The binder covered a surface of a bacterial DnaD domain-containing protein where an extended loop, rich in isoleucine and proline, ran between helical patches of mixed charged and hydrophobic character. It was a 93-residue minibinder that met this surface mainly through its first two helices.

Target sequence: MKIFSGFPDGELKMSALPEMFYTGLLPLIDDLLELKVTVACFRLCWQKSGLVRWTTSAELRRDPALSDVQEEIAAGVMKAIRRGSLVGALDRSGLQYLFPNSELGQAAAEAIKRGEKIEAIPQIVGRPNIFVLYEQNIGALTPLIVEQLEEAAREFPPQWLEYAFAEAVKQNARSWAYVKKILDNKARGAKRETTGRDFTADKQRYAERQRRDEA

Starting binder sequence: DARFRRILEQLAGRAWRILALNGGSDPPSSRLSRLAIRELARVVRSELRYAEAARARTPEGRRERATLRTLVRRIDAGDLRGFAEHAERVLAS

Backbone model:
Amino acid sequence: MKIFSGFPDGELKMSALPEMFYTGLLPLIDDLLELKVTVACFRLCWQKSGLVRWTTSAELRRDPALSDVQEEIAAGVMKAIRRGSLVGALDRSGLQYLFPNSELGQAAAEAIKRGEKIEAIPQIVGRPNIFVLYEQNIGALTPLIVEQLEEAAREFPPQWLEYAFAEAVKQNARSWAYVKKILDNKARGAKRETTGRDFTADKQRYAERQRRDEA
Amino acid sequence: DARFRRILEQLAGRAWRILALNGGSDPPSSRLSRLAIRELARVVRSELRYAEAARARTPEGRRERATLRTLVRRIDAGDLRGFAEHAERVLAS
Repeated sequence: MKIFSGFPDGELKMSALPEMFYTGLLPLIDDLLELKVTVACFRLCWQKSGLVRWTTSAELRRDPALSDVQEEIAAGVMKAIRRGSLVGALDRSGLQYLFPNSELGQAAAEAIKRGEKIEAIPQIVGRPNIFVLYEQNIGALTPLIVEQLEEAAREFPPQWLEYAFAEAVKQNARSWAYVKKILDNKARGAKRETTGRDFTADKQRYAERQRRDEA
Repeated sequence: DARFRRILEQLAGRAWRILALNGGSDPPSSRLSRLAIRELARVVRSELRYAEAARARTPEGRRERATLRTLVRRIDAGDLRGFAEHAERVLAS
């Protein structure tokens, strides 16, 4: 049995996958080889930043995550294609391209089959847009709401905004008032943590060390 | 506004990349080109909804809304080149 030595406590490099990968696709996979290849493919695809996400068999063969199944990668890819997780296409040099199965992925695979090159179409990358979050989860924007959302965007970190809207959806309390309550609570919690850690306990530990050293 | 200029650069860049898709052939008849144009249209409409709702009263805000309305009109008419050229013209000014 190979044993994993654990994660360091510091900051870890993160990889993100679509939520539907976890909630829709993962429960359907019942084969270990397929699972390993599918996860590797999606990680490689989502490392790309273009409109169309893809990887190649060459990238898969170089992926350390698949080092123990190198000779079986093609079989795993075939299983993922058969499941509908990926769409594959060979270019004219024989290089296999792999796309997540979507309209864009299917169209890109068709282009490869026609001998066309797939170059990254730039994705428009922006910061989390509080207005989009509001429209998607609460309702129509009005000038008054826009003013409040602009203030919140200046006051709170983007991660808190995403968390607060997600929490409101989770609790089925889809109102700006509820989202704002969550944000204000996080702000109070952060202030309490800072105040509680600002120096009282550390000062006591320092003072106790000084008394011990002098004694 | 540095944010609006960055968005325009991204919109223009994507439009030119789509126009160059398939080796620069026109009209873009591939399914990929058509889907990429639809996605670009979705993005620019989203930016317009945001700008319209914000209703910034500054001359800059009014220019931003006017620019976005023009871009939406161009892409809805199937005029991707006009879309790209207009975005660049605004960036140059």

All structures and changes in binding described here were computed from models, and none was measured. Each design was made from the best binder so far, called the baseline, and compared with it.

## Design 1: Gln10 to Arg

Gln10, in the binder's first helix, rested against target Ile124 and hydrogen-bonded to the backbone of Val125. Changing it to Arg left the design a far weaker predicted binder. The model could not place this variant on the target with confidence, so no new contacts could be assigned. The longer, charged side chain may have been a poor substitute for the amide beside the loop backbone.

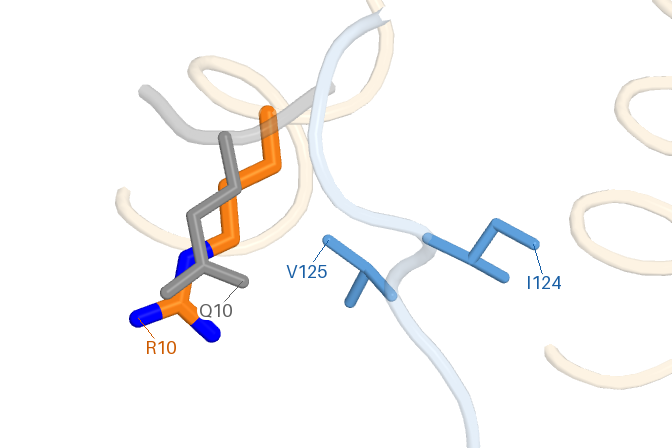
Gln10 to Arg beside target Ile124 and Val125, with the old side chain gray, the new one orange and target residues blue. Only one of the repeated predictions is pictured each time, with dashes for its possible hydrogen bonds; the discussion ignores those that don't recur across predictions.

## Design 2: Arg14 to Leu and Arg17 to Tyr

In the first helix, Arg14 touched target Ile121 and Ile124 and hydrogen-bonded to the Pro122 backbone, while Arg17 touched Ile121 and Pro122 and bonded to the Ala120 backbone. Predicted binding after both substitutions remained comparable, and the baseline was kept.

Leu14 lay against target Pro122 and Ile124, and Tyr17 kept its position's packing while bonding to the Glu119 backbone instead. These contacts may have offset the lost hydrogen bonds and reduced packing by binder Leu21 and Leu32.

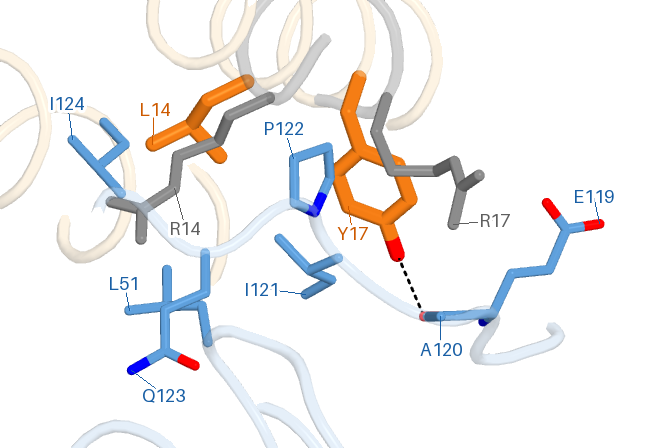
Arg14 to Leu and Arg17 to Tyr beside target Leu51 and the loop from Glu119 to Ile124.

## Design 3: Arg49 to Leu and Ala53 to Leu

In the second helix, Arg49 formed a salt bridge with target Glu135, and Ala53 touched target Leu141. For the two leucines, the model expected binding to fall. Both met Leu141, and Leu53 also reached target Val146, but the salt bridge vanished and the binder shifted. The added hydrophobic contact apparently did not repay the lost charge pair or the displacement.

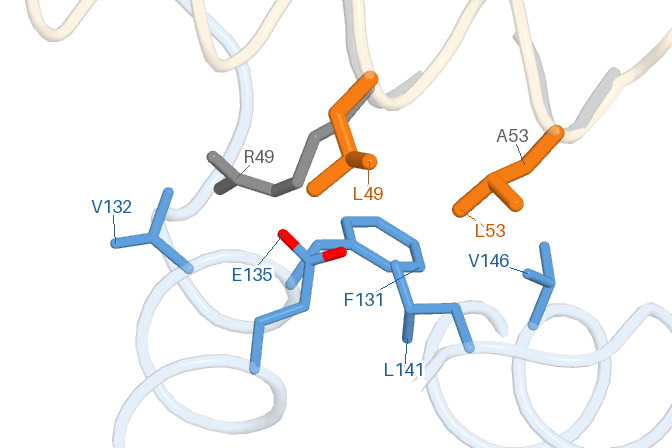
Arg49 to Leu and Ala53 to Leu near target Glu135, Leu141 and Val146, with the old binder overlaid on the new pose.

## Design 4: Arg14 to Ser and Ser30 to Glu

Arg14 spanned target Ile121, Pro122 and Ile124, whereas Ser30, in a binder loop, only grazed target Arg114. Modelled in complex with the target, the variant was seemingly a weaker binder.

Ser14 retained only Ile124, and Glu30 found no stable partner. The binder moved, its Gln10 releasing target Ile124 and Val125 and its Leu21 releasing Ile121. Serine may have been too small to support the loop, although the two substitutions were not separated.

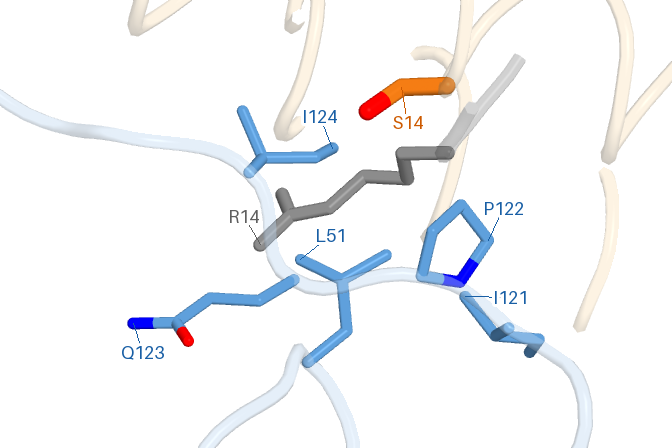
Arg14 to Ser beside target Ile121, Pro122 and Ile124.

## Design 5: Arg14 to Thr

Arg14, with its packing on target Ile121 and Ile124 and its bond to the Pro122 backbone, was next replaced alone. With Thr, the binder was predicted to bind more tightly, and this design became the baseline.

Thr14 gave up Ile121 but preserved the hydrogen bond and the Ile124 contact. Threonine carries a hydroxyl and a methyl group on a short branch, so it plausibly served both roles with less flexibility to lose than arginine.

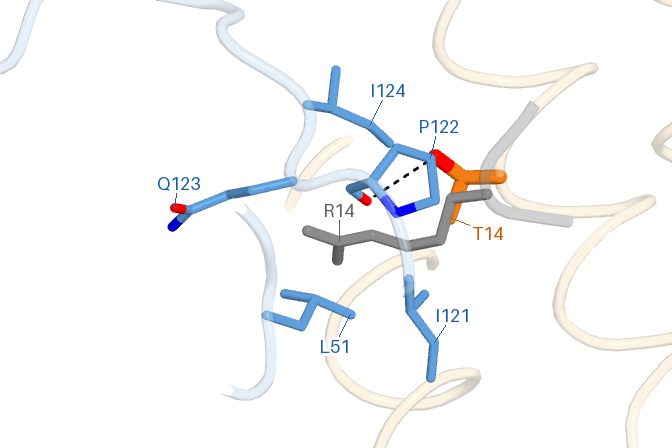
Arg14 to Thr beside target Ile121, Pro122 and Ile124.

## Design 6: Arg3 to Phe and Val43 to His

Arg3, early in the first helix, hydrogen-bonded to the backbone of target Gly126, and Val43, in the second, touched target Ile124. Introducing Phe and His increased the predicted affinity, and both were carried forward.

Phe3 lay against target Arg127, while His43 stayed on Ile124. Binder Gln10 gained packing with target Val125 and binder Leu21 with Glu119, although binder Leu11 lost Ile124. An aromatic ring probably suited the neighbourhood of Arg127 better than another positive charge, but the gain belonged to the pair.

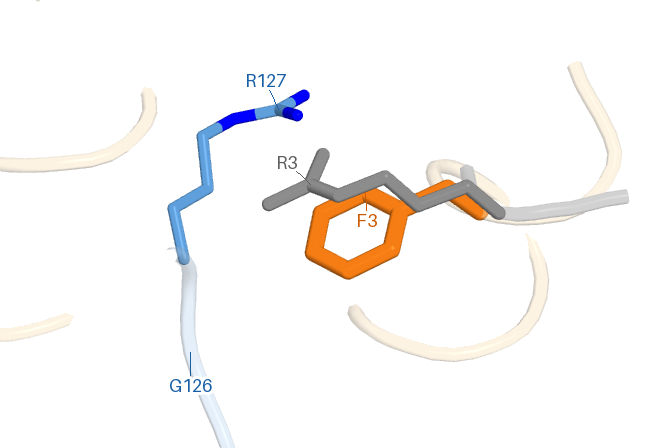
Arg3 to Phe beside target Gly126 and Arg127.

## Design 7: Ala36 to Arg and His43 to Val

Ala36, in the second helix, lightly brushed target Leu51 and Ile121, and His43 touched target Ile124. Enlarging the first and reverting the second left a weaker predicted binder.

Arg36 packed against both neighbours and bonded to the target's Glu119 backbone, and Val43 kept Ile124. However, binder Thr14 and Arg17 lost their contacts with target Pro122, and binder Arg31 its bond to Gln106. The arginine may have disturbed the loop, or histidine may have been the better occupant of position 43.

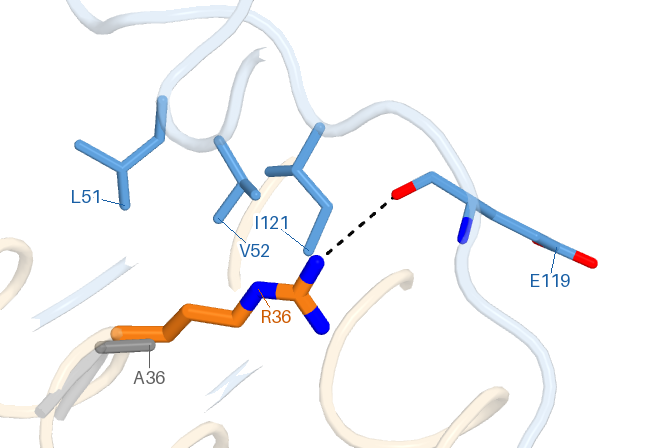
Ala36 to Arg among target Leu51, Val52, Glu119 and Ile121.

## Design 8: Phe3 to Leu and Leu21 to Thr

Phe3 rested on target Arg127, and Leu21, in a binder loop, on target Glu119 and Ile121. Computed binding after these substitutions deteriorated sharply.

Leu3 left Arg127 and only skimmed target Glu155, Phe156 and Pro157, while Thr21 kept Glu119 alone. Binder Gln10 also lost its hold on target Ile124 and Val125. Reduced packing at both ends of the target loop may have loosened the middle.

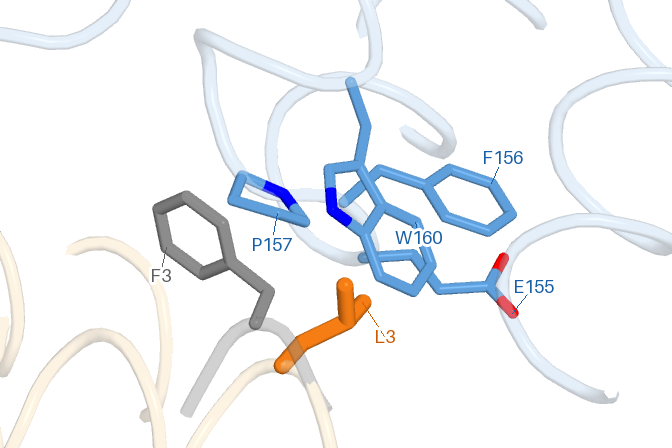
Phe3 to Leu near target Glu155, Phe156, Pro157 and Trp160, with the old binder overlaid on the new pose.

## Design 9: Ile7 to Phe and Leu40 to Val

Ile7, in the first helix, made only marginal contact with target Ile124 to Gly126, as did Leu40, in the second, with Ile124. For this pair of substitutions, the model expected binding to rise, and the design became the baseline.

Phe7 and Val40 both packed against Ile124, although binder Arg31 lost its bond to target Gln106. Together, the larger ring and smaller branch probably enclosed the isoleucine more closely.

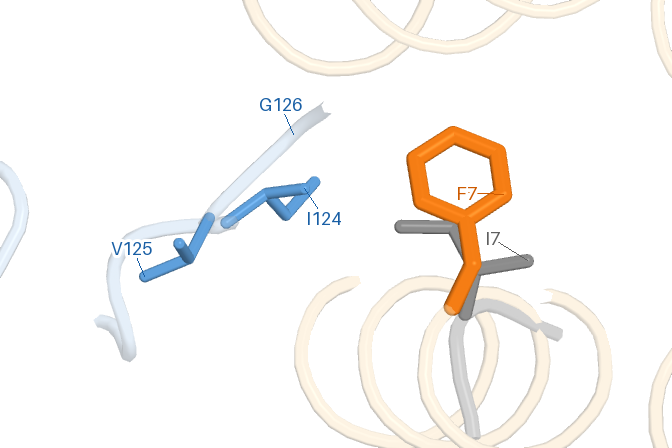
Ile7 to Phe beside target Ile124, Val125 and Gly126.

## Design 10: Phe3 to Leu and Arg17 to Tyr

In the new baseline, Phe3 touched target Gly126 and Arg127, and Arg17 had added a salt bridge with target Glu119 to its contacts from Ala120 to Pro122. The modelled variant was seemingly a much weaker binder.

Leu3 scarcely reached Arg127, and Tyr17 lay on the loop without the salt bridge or backbone bond. Binder Tyr50 lost target Arg127 and Glu150. Either substitution could have caused the decline, which new packing elsewhere did not prevent.

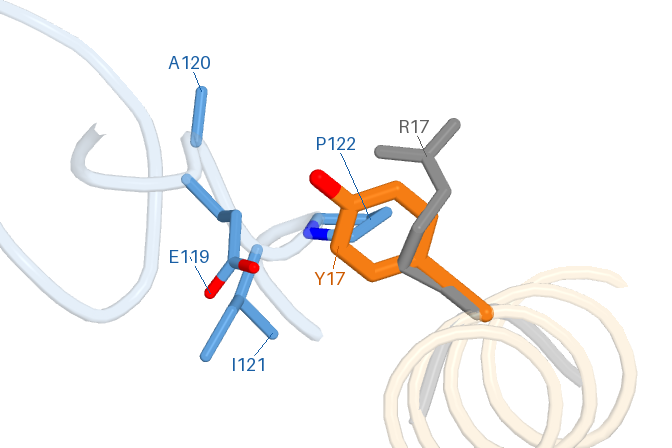
Arg17 to Tyr beside target Glu119 to Pro122, with the old binder overlaid on the new pose.

## Design 11: Phe3 to Ala and Gln10 to Asp

Phe3 covered target Gly126 and Arg127, while Gln10 touched target Ile124 and Val125 and bonded to the latter's backbone. With Ala and Asp, the binder appeared in the model to bind less tightly.

Ala3 kept only Arg127 and Asp10 only Ile124, and binder Tyr50 again lost Arg127 and Glu150. Aspartate is shorter than glutamine and lacks its hydrogen-bond donor, which may have compounded the removal of the ring.

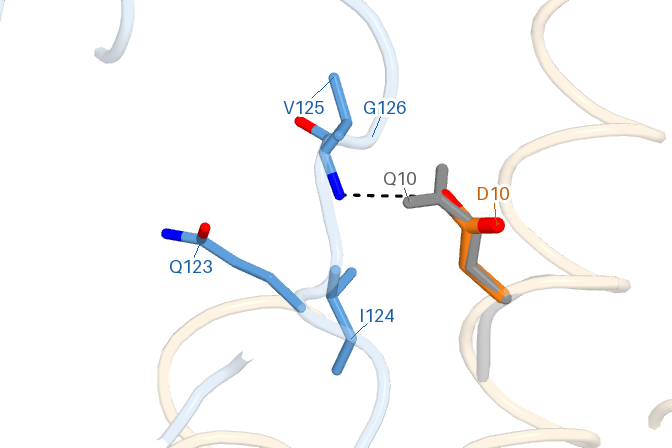
Gln10 to Asp beside target Gln123 to Gly126, with the old binder overlaid on the new pose.

## Design 12: Phe3 to Leu and Ser30 to Ala

Phe3, on target Gly126 and Arg127, was changed along with Ser30, which hardly met target Arg114. Introducing Leu and Ala greatly decreased the predicted affinity.

Leu3 retained Arg127 alone, and Ala30 had no lasting contact. The binder shifted, gaining packing through its Phe4, Phe7 and Leu11 while its Tyr50 lost target Arg127 and Glu150. Because Ser30 had touched so little, the missing ring was the likelier cause, though it was not isolated.

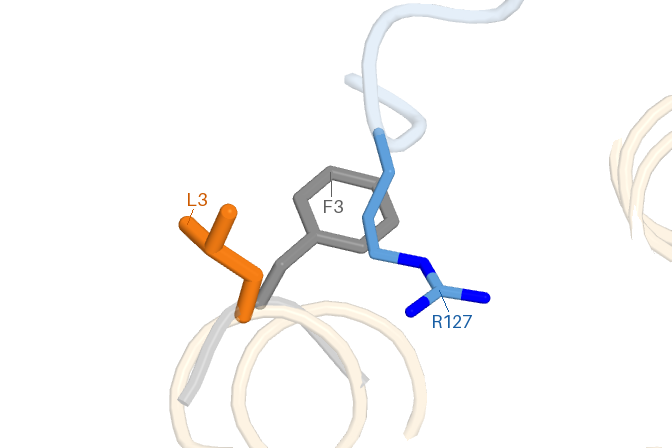
Phe3 to Leu beside target Arg127, with the old binder overlaid on the new pose.

## Design 13: Leu35 to Tyr

Leu35, in the second helix, sat against Glu103 and Leu104 of a target helix. Changing it to Tyr left a weaker predicted binder. Tyr35 kept both partners and added target Leu51, but binder Glu39 lost Leu51 and binder Thr14 lost its bond to Pro122. The ring may have displaced existing contacts in making its own.

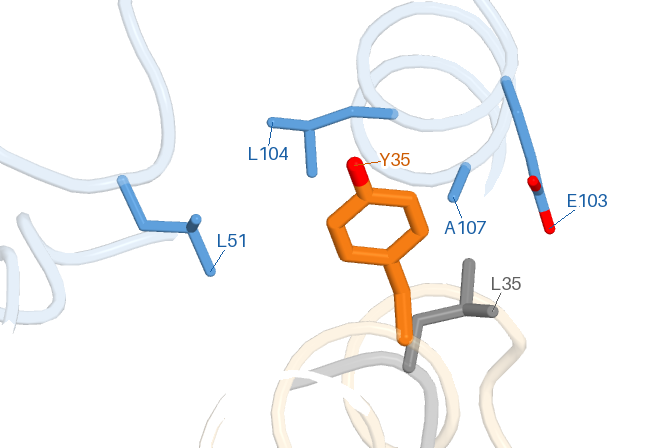
Leu35 to Tyr among target Leu51, Glu103, Leu104 and Ala107.

## Design 14: Thr14 to Ile and Leu32 to Met

Thr14 bonded to the target's Pro122 backbone and touched Ile124, while Leu32, in the second helix, covered target Ala107 and Ala108. Predicted binding after both substitutions deteriorated markedly.

Both new residues kept the old packing and added target Ile121, with Met32 also reaching Ile118, but Ile14 lacked the hydrogen bond. Loss of the hydroxyl, crowding around Ile121, or both could have been responsible.

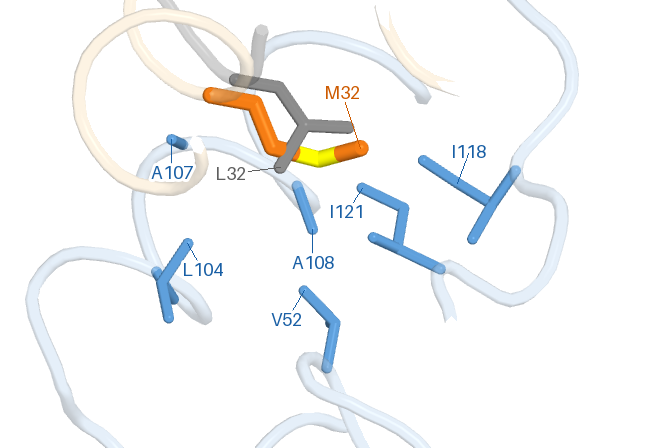
Leu32 to Met among target Ala107, Ala108, Ile118 and Ile121.

## Design 15: Arg17 to Tyr

Arg17 paired with target Glu119, bonded to the Ala120 backbone and lay along Ile121 and Pro122. For Tyr alone at this position, the model expected binding to fall steeply.

Tyr17 touched the same stretch and hydrogen-bonded to Glu119, but the salt bridge and Ala120 bond disappeared, and binder Leu21 lost Glu119. The charge probably mattered in this baseline. Tyrosine may have been tolerated in design 2 because there was then no such salt bridge to lose, or because Leu14 compensated.

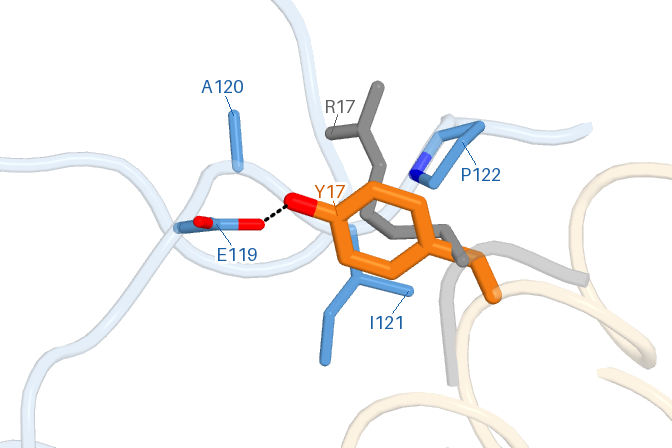
Arg17 to Tyr beside target Glu119, Ala120, Ile121 and Pro122.

## Design 16: Arg17 to Lys

The same arginine, engaging target Glu119 through Pro122, was changed to Lys. Modelled with the target, this variant seemed about as good a binder, and the baseline was retained. Lys17 preserved the salt bridge and packing without the Ala120 bond, suggesting that a long, positive side chain mattered more than that bond.

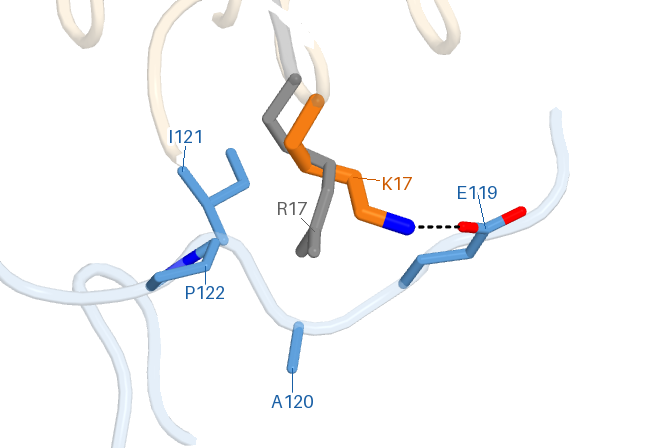
Arg17 to Lys beside target Glu119, Ala120, Ile121 and Pro122.

## The resulting binder and the target's preferences

Design 9 was the best overall and was predicted to bind far better than the start, with a confidently modelled interface. It carried Arg3 to Phe, Ile7 to Phe, Arg14 to Thr, Leu40 to Val and Val43 to His.

Final binder sequence: DAFFRRFLEQLAGTAWRILALNGGSDPPSSRLSRLAIREVARHVRSELRYAEAARARTPEGRRERATLRTLVRRIDAGDLRGFAEHAERVLAS

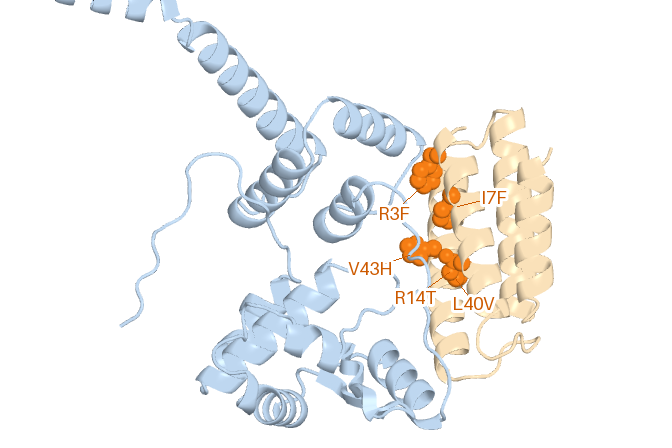
The final complex, with the target pale blue, the binder pale orange and the side chains that differ from the start as orange spheres.

The predictions favored a binder that surrounded target Ile124 while hydrogen-bonding to the loop backbone. Binder Phe7 and Val40 supplied hydrophobic packing, and Gln10, Thr14 and His43 combined packing with backbone bonds to target Val125, Pro122 and Ile124, respectively. Only Thr14 was shown to help on its own. At the loop's ends, the model preferred Arg or Lys at binder position 17, facing target Glu119, and apparently Phe at position 3, facing Arg127, although that position was never changed alone. On the flanks, binder Leu32, Leu35 and Tyr50 covered the helical patches, while Arg31, Arg38 and Glu47 paired with target Glu110, Glu103 and Arg127.

The predictions disfavored Arg at binder position 10, Tyr at 35, and Tyr at 17 once the salt bridge had formed. Paired substitutions also argued against shrinking Phe3, placing Ser or Ile at 14, and enlarging Ala36 or Ala53. In general, the model favored preserving backbone hydrogen bonds and charge pairs over exchanging them for additional bulk.